Target, a bacterial sulfurtransferase TusA family protein: MSAPDRPGVTRRLDTRGSYCPRPVIDTDKAMRELAAGEVLEVLADDIGVKLDLPAWCRAHRQRLLAVEEEGRLIRVLIMKVGDSP

Starting binder: SPPVSKKALNLLESVLDAFIKDVEENVEDEKLRKFVVKWAKSFKRDMKDYAEEGGDEITFKVAIMLFFIRAQALLKGTGVDALMYARIFFNN

This is the structural model for those sequences.
């Protein structure tokens, strides 16, 4: 039993085993389901995601909170900004 | 953000078909050639599905640019100019 999670991940999206464009497409779909202030955690093992998701965040004016690596695992945290375009 | 237009999808498919042919004809390394062709065909399928689901035009364009940026890096030294195909898409 792990310690209680520290905040504030609302949804986890696991894209490991997939490649461009799947992680970007899945992130887009998941983010559309979130309300402002909610946080998506994206798990990936495609190193290209380190370029792809920051670019997606910039294009959609979403807030990139973190990009973390541990071995082959890439964890990206994105905060939903705005409830509408 | 508007959904992907049929025109944009048709253009992407045409551009990817040309890119695939260029890779098939001009990349000497068999493993690299097979990987990039398989990847480009899978990319084409995924982008078609996304567009037909009413996918977002901004995300569509981001994915296309990122595909060709990565393809350019993989194909360095092969003589195939992957970014030329990105320019064809974005200038039409």
């Amino acid at each position: 039993m792990s310690a209680p999670d520290r905040p504030g991940v609302t949804r986890r999206l696991d894209t490991r085993g997939s490649y461009c464009p799947r992680p970007v497409i899945d992130t887009d779909k998941a983010m559309r389901e979130l309300a402002a202030g909610e946080v998506l955690e994206v798990l990936a093992d495609d190193i290209g995601v380190k370029l792809d998701l920051p670019a997606w965040c910039r294009a959609h004016r979403q807030r990139l909170l973190a990009v973390e690596e541990e071995g082959r695992l890439i964890r990206v945290l994105i905060m939903k900004v705005g409830d509408s375009p | 953000s508007p959904p992907v237009s049929k025109k944009a999808l048709n253009l992407l498919e045409s551009v990817l078909d040309a890119f695939i042919k260029d890779v098939e004809e001009n990349v000497e390394d068999e493993k690299l050639r097979k990987f990039v062709v398989k990847w480009a065909k899978s990319f084409k399928r995924d982008m078609k599905d996304y567009a037909e689901e009413g996918g977002d035009e901004i995300t569509f364009k981001v994915a296309i640019m990122l595909f060709f940026i990565r393809a350019q890096a993989l194909l360095k030294g092969t003589g195939v100019d992957a970014l030329m195909y990105a320019r064809i898409f974005f200038n039409n």

The site on the target comprised the loop residues Tyr19 and Cys20 and helical residues in the stretches Pro21–Arg32 and Gly48–His60. The second helix of the binder lay along the first stretch, while its third helix faced mainly the other. All structures, and all gains, losses and neutral effects described here, were computational estimates rather than measurements. Each trial was made on the running best, initially the starting binder, and every replacement was in the binder.

In trial 1, with the p.Tyr50Met/p.Leu66Ala variant, recognition of the target was predicted to be poorer than in the running best. In the second helix, methionine kept the packing against target Ile25 but lacked the hydroxyl that had hydrogen-bonded to target Asp28. In the third, alanine left only faint contacts where leucine had rested on target Leu51, Asp52 and Ala55. Either loss could have been responsible.

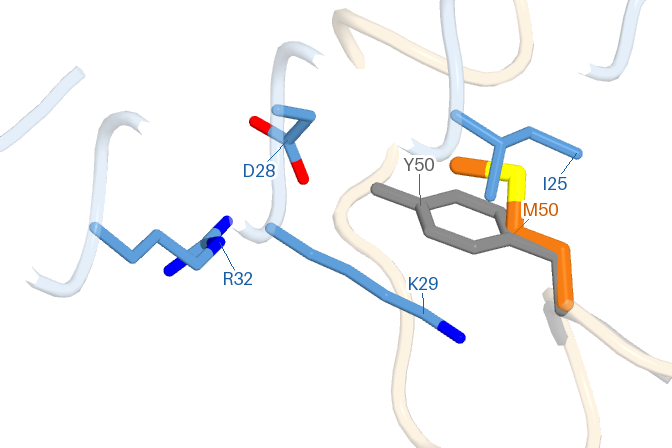
Replacement p.Tyr50Met near target Ile25, Asp28, Lys29 and Arg32, with the old side chain gray, the new one orange and target residues blue. Dashes in these pictures mark polar contacts in a single prediction; the description keeps to bonds found in a majority of the models.

In trial 2, p.Asp56Tyr/p.Leu66Glu likely disfavored complex formation, according to the prediction. Tyrosine in the binder loop lay against target Asp28, Arg32, His60 and Pro85, but gave up the aspartate's salt bridge to Arg32 and hydrogen bond to His60. Glutamate at 66 placed a negative charge beside target Asp52, which lost its salt bridge to binder Arg70. Poorer charge pairing was a plausible cause.

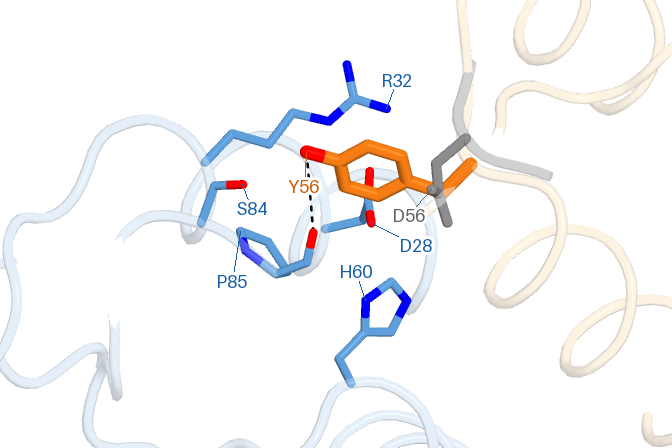
Replacement p.Asp56Tyr near target Asp28, Arg32, His60 and Pro85.

When p.Ala63Leu was introduced in trial 3, tighter binding was predicted. Alanine in the third helix had only grazed target Cys20 and Pro21, whereas leucine reached the nonpolar patch of target Pro21, Val24 and Ile25. This added packing may have helped in this background, although binder Arg70 lost its contact with target Gly48. The replacement was carried forward.

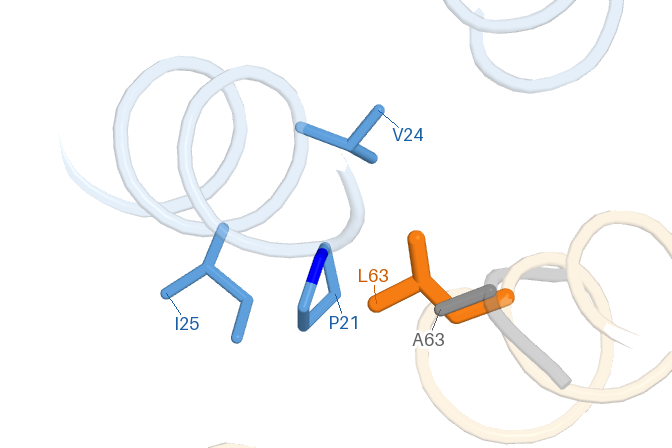
Replacement p.Ala63Leu near target Pro21, Val24 and Ile25.

In trial 4, p.Ile58Thr/p.Met84Lys was a predicted winner for binding the target. Threonine, smaller and more polar, sat against target Ala59 and His60 just as isoleucine had. Position 84, in the fourth helix, made no stable target contact before or after, and binder Trp39 lost its hold on target Cys20. The contacts did not explain the gain, and neither replacement could be credited alone. Both were carried forward.

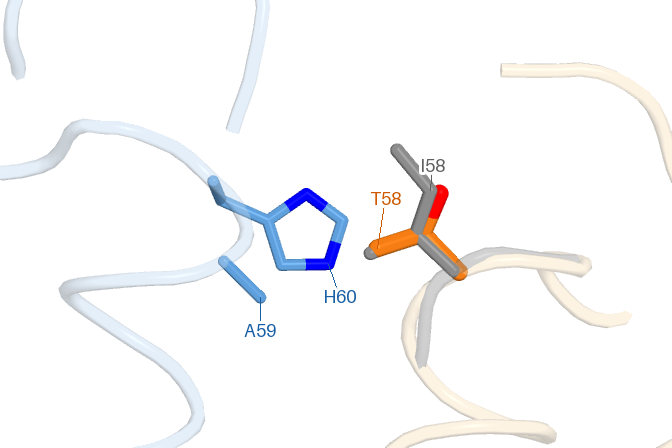
Replacement p.Ile58Thr near target Ala59 and His60.

For trial 5, p.Leu63Arg/p.Leu66Phe was tried; modelled binding to the target dropped sharply. The leucines had covered target Pro21, Val24 and Ile25 and target Asp52 and Ala55, respectively. The variant could not be placed reliably on the target, so its contacts were unknown. A charge over the nonpolar patch, crowding by the aromatic ring, or both may have disrupted the fit.

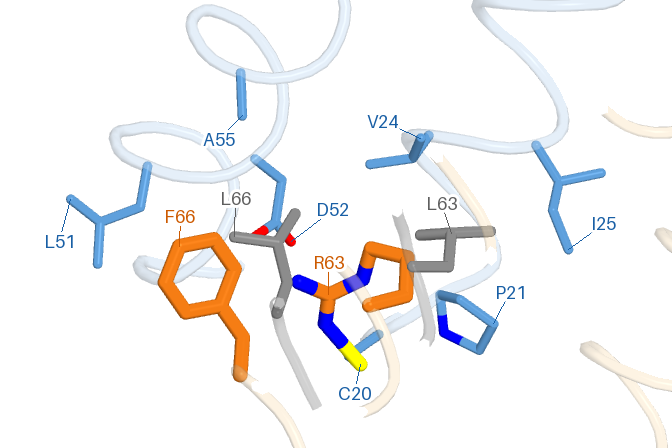
Replacements p.Leu63Arg/p.Leu66Phe with target Pro21, Val24, Ile25, Leu51, Asp52 and Ala55.

In trial 6, with the p.Arg70His variant, predicted recognition of the target was improved over the running best. Arginine in the third helix had formed a salt bridge with target Asp52 and a hydrogen bond to the backbone of target Gly48. Histidine instead nestled against target Gly48, Leu51 and Asp52 and hydrogen-bonded to Asp52, while binder Trp39 regained target Cys20. A compact polar ring apparently suited this surface better than a long, flexible cation. The replacement was carried forward.

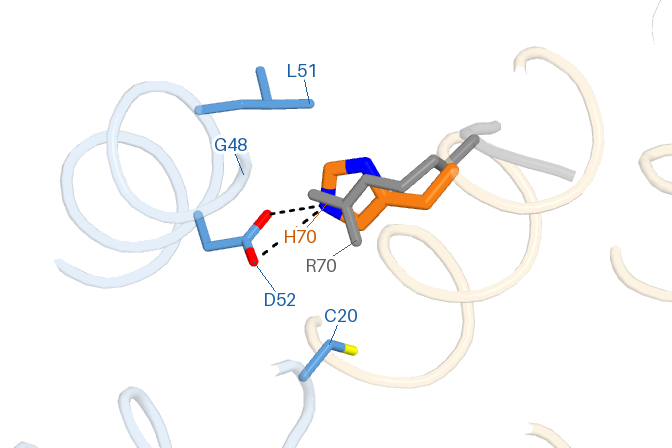
Replacement p.Arg70His near target Gly48, Leu51 and Asp52.

In trial 7, p.Thr58Asn was computed to disfavor complex formation. Asparagine still touched target His60, but exchanged packing on target Ala59 for a hydrogen bond to its backbone. Binder Asp56 and Val62 also stopped packing against target Arg32 and Ala55, respectively. The new bond seemingly did not repay the loss of the close fit given by a β-branched side chain.

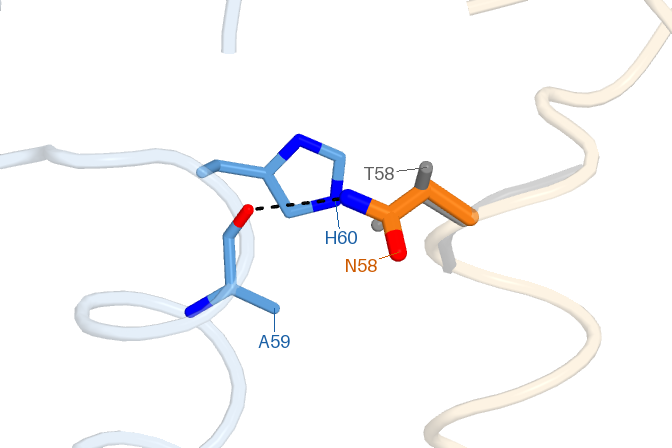
Replacement p.Thr58Asn near target Ala59 and His60.

Introducing p.Leu63Ala in trial 8 left predicted binding about steady. The reversion removed the packing on target Pro21, Val24 and Ile25, leaving marginal contact with Cys20 and Pro21. Binder Trp39 also lost packing on target Tyr19 and Cys20, while binder Tyr50 reached target Lys29. The contacts did not account for the neutral result, which suggested that leucine's earlier advantage depended on the rest of the sequence. Leu63 was retained.

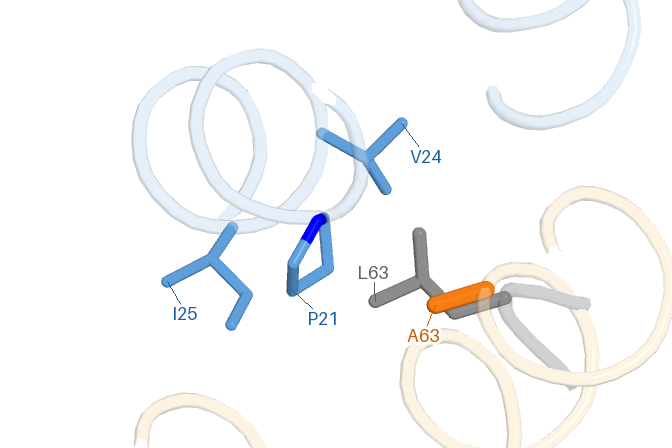
Replacement p.Leu63Ala near target Pro21, Val24 and Ile25.

In trial 9, p.Asp56Trp/p.His70Trp was a predicted loser for binding the target. Tryptophan at 56 spread over target Asp28, Arg32 and His60 but could not form the salt bridge to Arg32. Tryptophan at 70 kept the hydrogen bond to target Asp52 and the contacts with Gly48 and Leu51, but no longer packed on Asp52. The larger rings thus brought no net benefit, although their separate effects were unresolved.

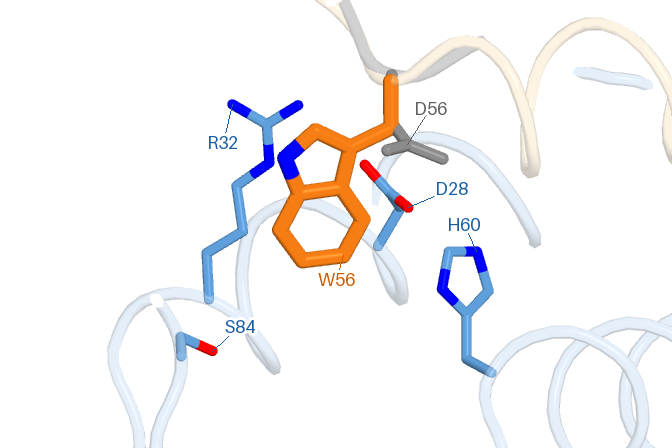
Replacement p.Asp56Trp near target Asp28, Arg32 and His60.

For trial 10, p.Glu28Lys was tried; binding to the target held about steady in the model. This binder loop position had no persistent contact with the target as either residue, which probably explained why the charge reversal mattered so little. It was not adopted.

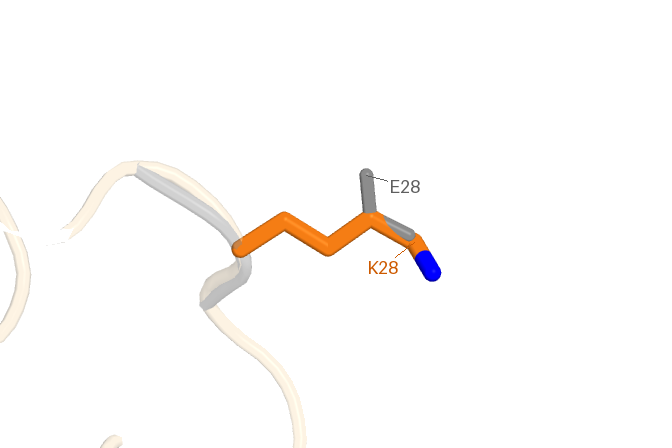
Replacement p.Glu28Lys, with no target residue close enough to be drawn.

In trial 11, with the p.Asp46Glu variant, predicted recognition of the target was roughly equal to that of the running best. Both acids, projecting from the second helix, leaned on target Pro21 and formed a salt bridge with target Arg22. The flexible arginine could presumably accommodate the extra methylene group. Asp46 was retained.

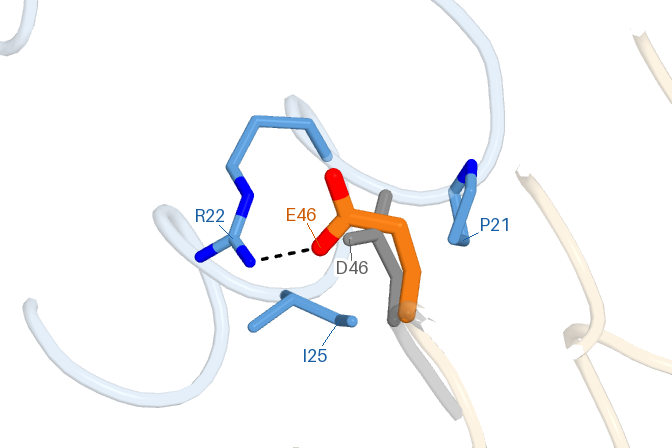
Replacement p.Asp46Glu near target Pro21, Arg22 and Ile25.

In trial 12, p.Asp46Phe was predicted to disfavor complex formation strongly. Phenylalanine lay against target Pro21 and Arg22, but the salt bridge was gone, and neighboring binder Met47 lost contact with Pro21. Together with the tolerance of glutamate, this suggested that the position needed a negative charge opposite Arg22, although the ring's bulk may also have contributed.

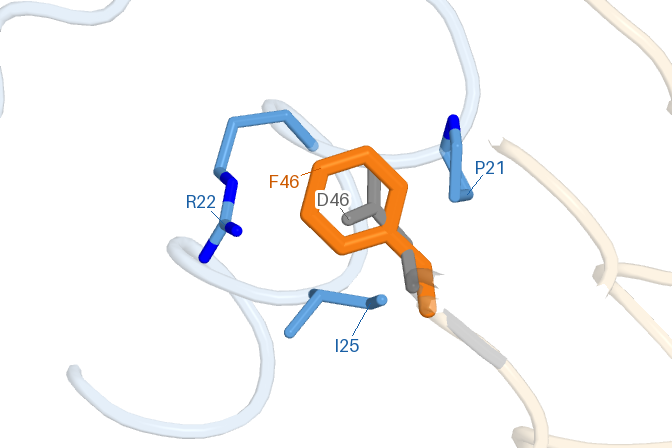
Replacement p.Asp46Phe near target Pro21, Arg22 and Ile25.

With p.Phe43Tyr introduced in trial 13, the model showed essentially steady binding. Either ring in the second helix rested on target Cys20 and Pro21, a natural pairing of an aromatic face with nonpolar side chains. The added hydroxyl found no hydrogen-bonding partner on the target. Phe43 was retained.

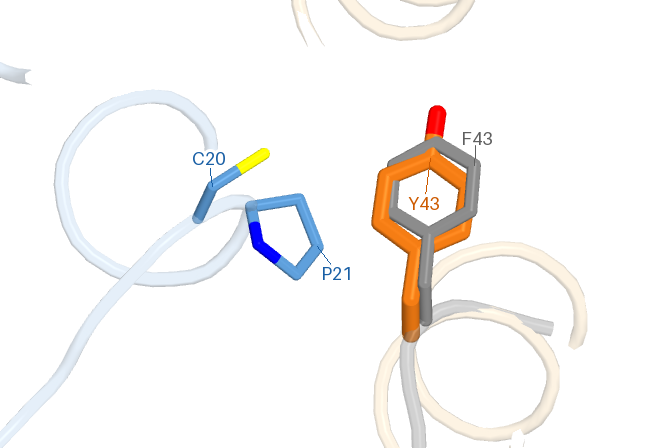
Replacement p.Phe43Tyr near target Cys20 and Pro21.

In trial 14, p.Leu66Val/p.Ile69Val was judged neutral for predicted binding to the target. Valine at 66 kept contact with target Asp52 but not with Leu51 or Ala55. One helical turn along, valine at 69 packed against target Leu51, which isoleucine had only brushed. The second change may have offset the first, but neither was tested alone. The pair was not adopted.

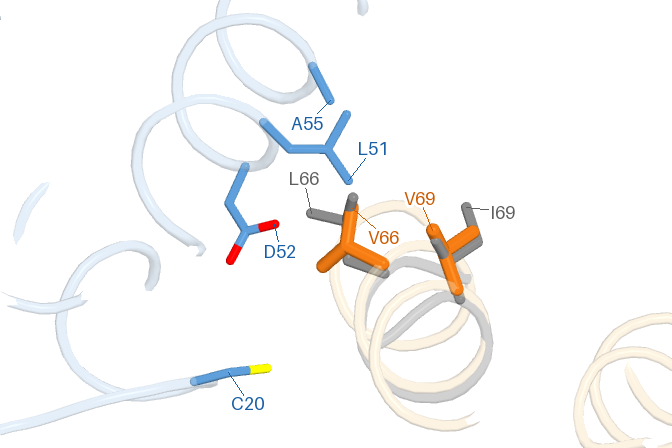
Replacements p.Leu66Val/p.Ile69Val near target Leu51, Asp52 and Ala55.

For trial 15, p.Phe67Arg was tried; binding to the target fell steeply, per the model. Phenylalanine in the third helix had only skimmed target Cys20, and arginine made no lasting contact. Elsewhere, binder Trp39 lost its packing on target Tyr19 and its hydrogen bond to the Cys20 backbone, and binder His70 left target Gly48. The phenylalanine may therefore have acted indirectly, supporting the binder residues that held the target.

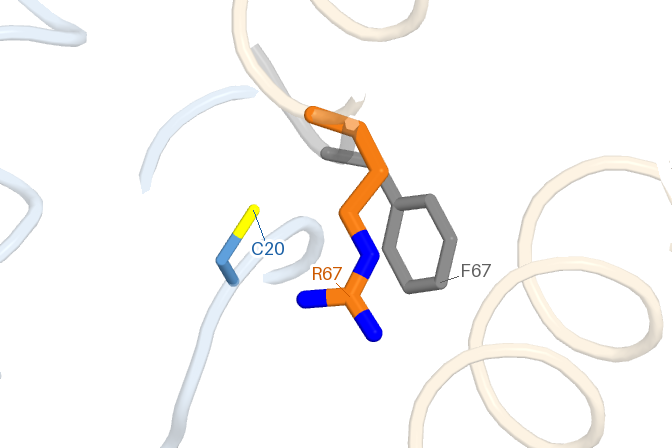
Replacement p.Phe67Arg near target Cys20.

In trial 16, with the p.Val62Ser variant, recognition of the target was computed to be far poorer than in the running best. Valine in the third helix had fitted against target Ala55, whereas the small, polar serine had no stable contact. Binder Trp39, Asp56 and Thr58 also lost packing on target Cys20, Arg32 and Ala59, respectively. This modest hydrophobic contact appeared to help seat much of the interface.

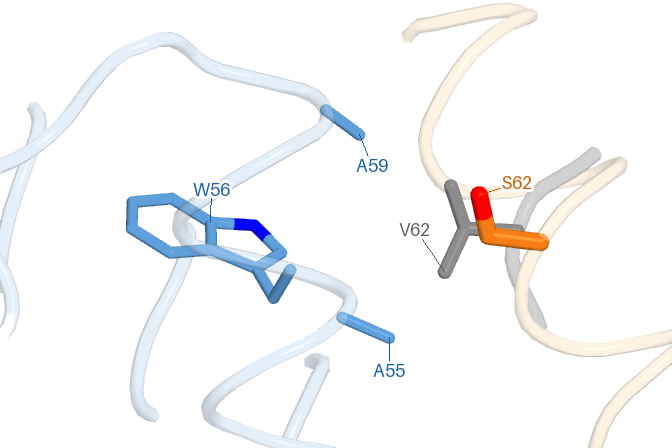
Replacement p.Val62Ser near target Ala55, Trp56 and Ala59.

In trial 17, p.Asp56Glu likely disfavored complex formation, as modelled. The longer acid hydrogen-bonded to target His60, but lost both the salt bridge and the packing with target Arg32 while staying near the like charge of target Asp28. Charge alone was apparently insufficient here, and reach also mattered. Every variant tried at this position had lacked the Arg32 salt bridge and fared worse.

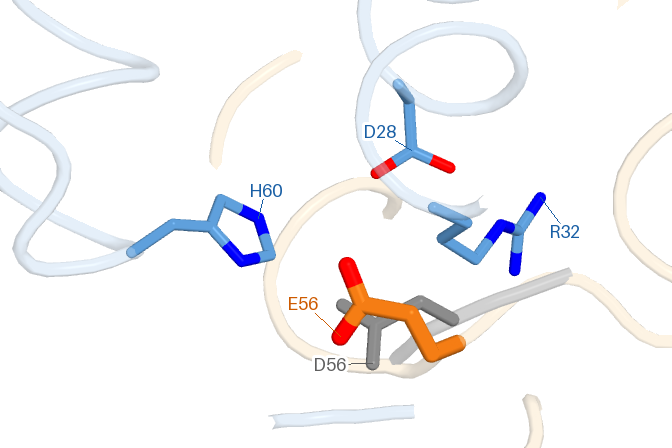
Replacement p.Asp56Glu near target Asp28, Arg32 and His60.

When p.Phe43Gln/p.Leu63Arg was introduced in trial 18, much looser binding was predicted. Both original residues had packed around target Pro21, with phenylalanine also covering Cys20 and leucine Val24 and Ile25. No dependable binding arrangement emerged for their polar substitutes. Arg63 had also been present in trial 5, which made it a suspect, but it was never tested alone.

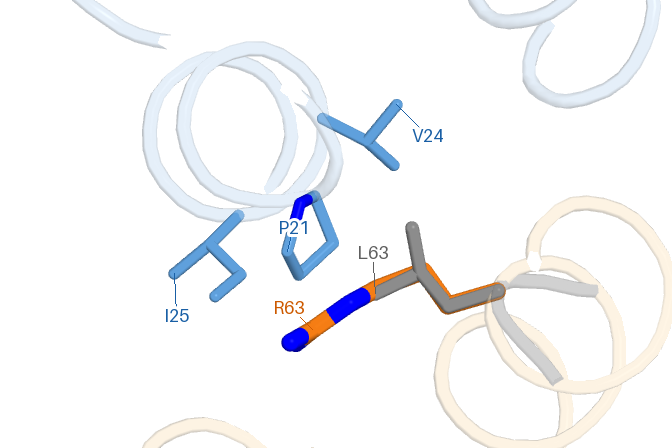
Replacement p.Leu63Arg with target Pro21, Val24 and Ile25.

The best design overall was that of trial 6, carrying p.Ile58Thr/p.Ala63Leu/p.Arg70His/p.Met84Lys. Its predicted binding was far better than that of the starting binder, and its interface was modelled with confidence.

Final binder: SPPVSKKALNLLESVLDAFIKDVEENVEDEKLRKFVVKWAKSFKRDMKDYAEEGGDETTFKVLIMLFFIHAQALLKGTGVDALKYARIFFNN

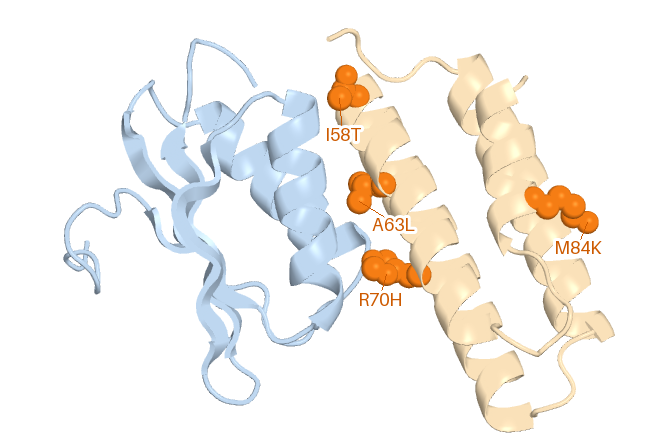
The final complex, with the target pale blue, the binder pale orange and the side chains that differed from the start shown as orange spheres.

Overall, the predictions favored a nonpolar center bordered by accurately placed polar groups. Binder Trp39, Phe43, Met47 and Leu63 covered the target's Tyr19–Ile25 surface, with tyrosine tolerated at 43 and alanine at 63. Binder Val62 and Leu66 supplied aliphatic packing around target Ala55, and Phe67 appeared to give indirect support. A compact hydrogen-bonding ring, His70, suited target Gly48, Leu51 and Asp52, and a β-branched residue at binder position 58 suited target Ala59 and His60.

Among the charged positions, the predictions favored either acid at binder position 46 opposite target Arg22, but specifically aspartate at 56 opposite target Arg32. The final design also kept binder Tyr50 bonded to target Asp28, Glu53 paired with target Lys29, and Thr59 bonded to target Asp28, Trp56 and His60, although none was varied alone. The changes to avoid were a large ring in place of a paired acid, and polar or charged residues in the hydrophobic positions, most clearly 62 and 67 and probably 63.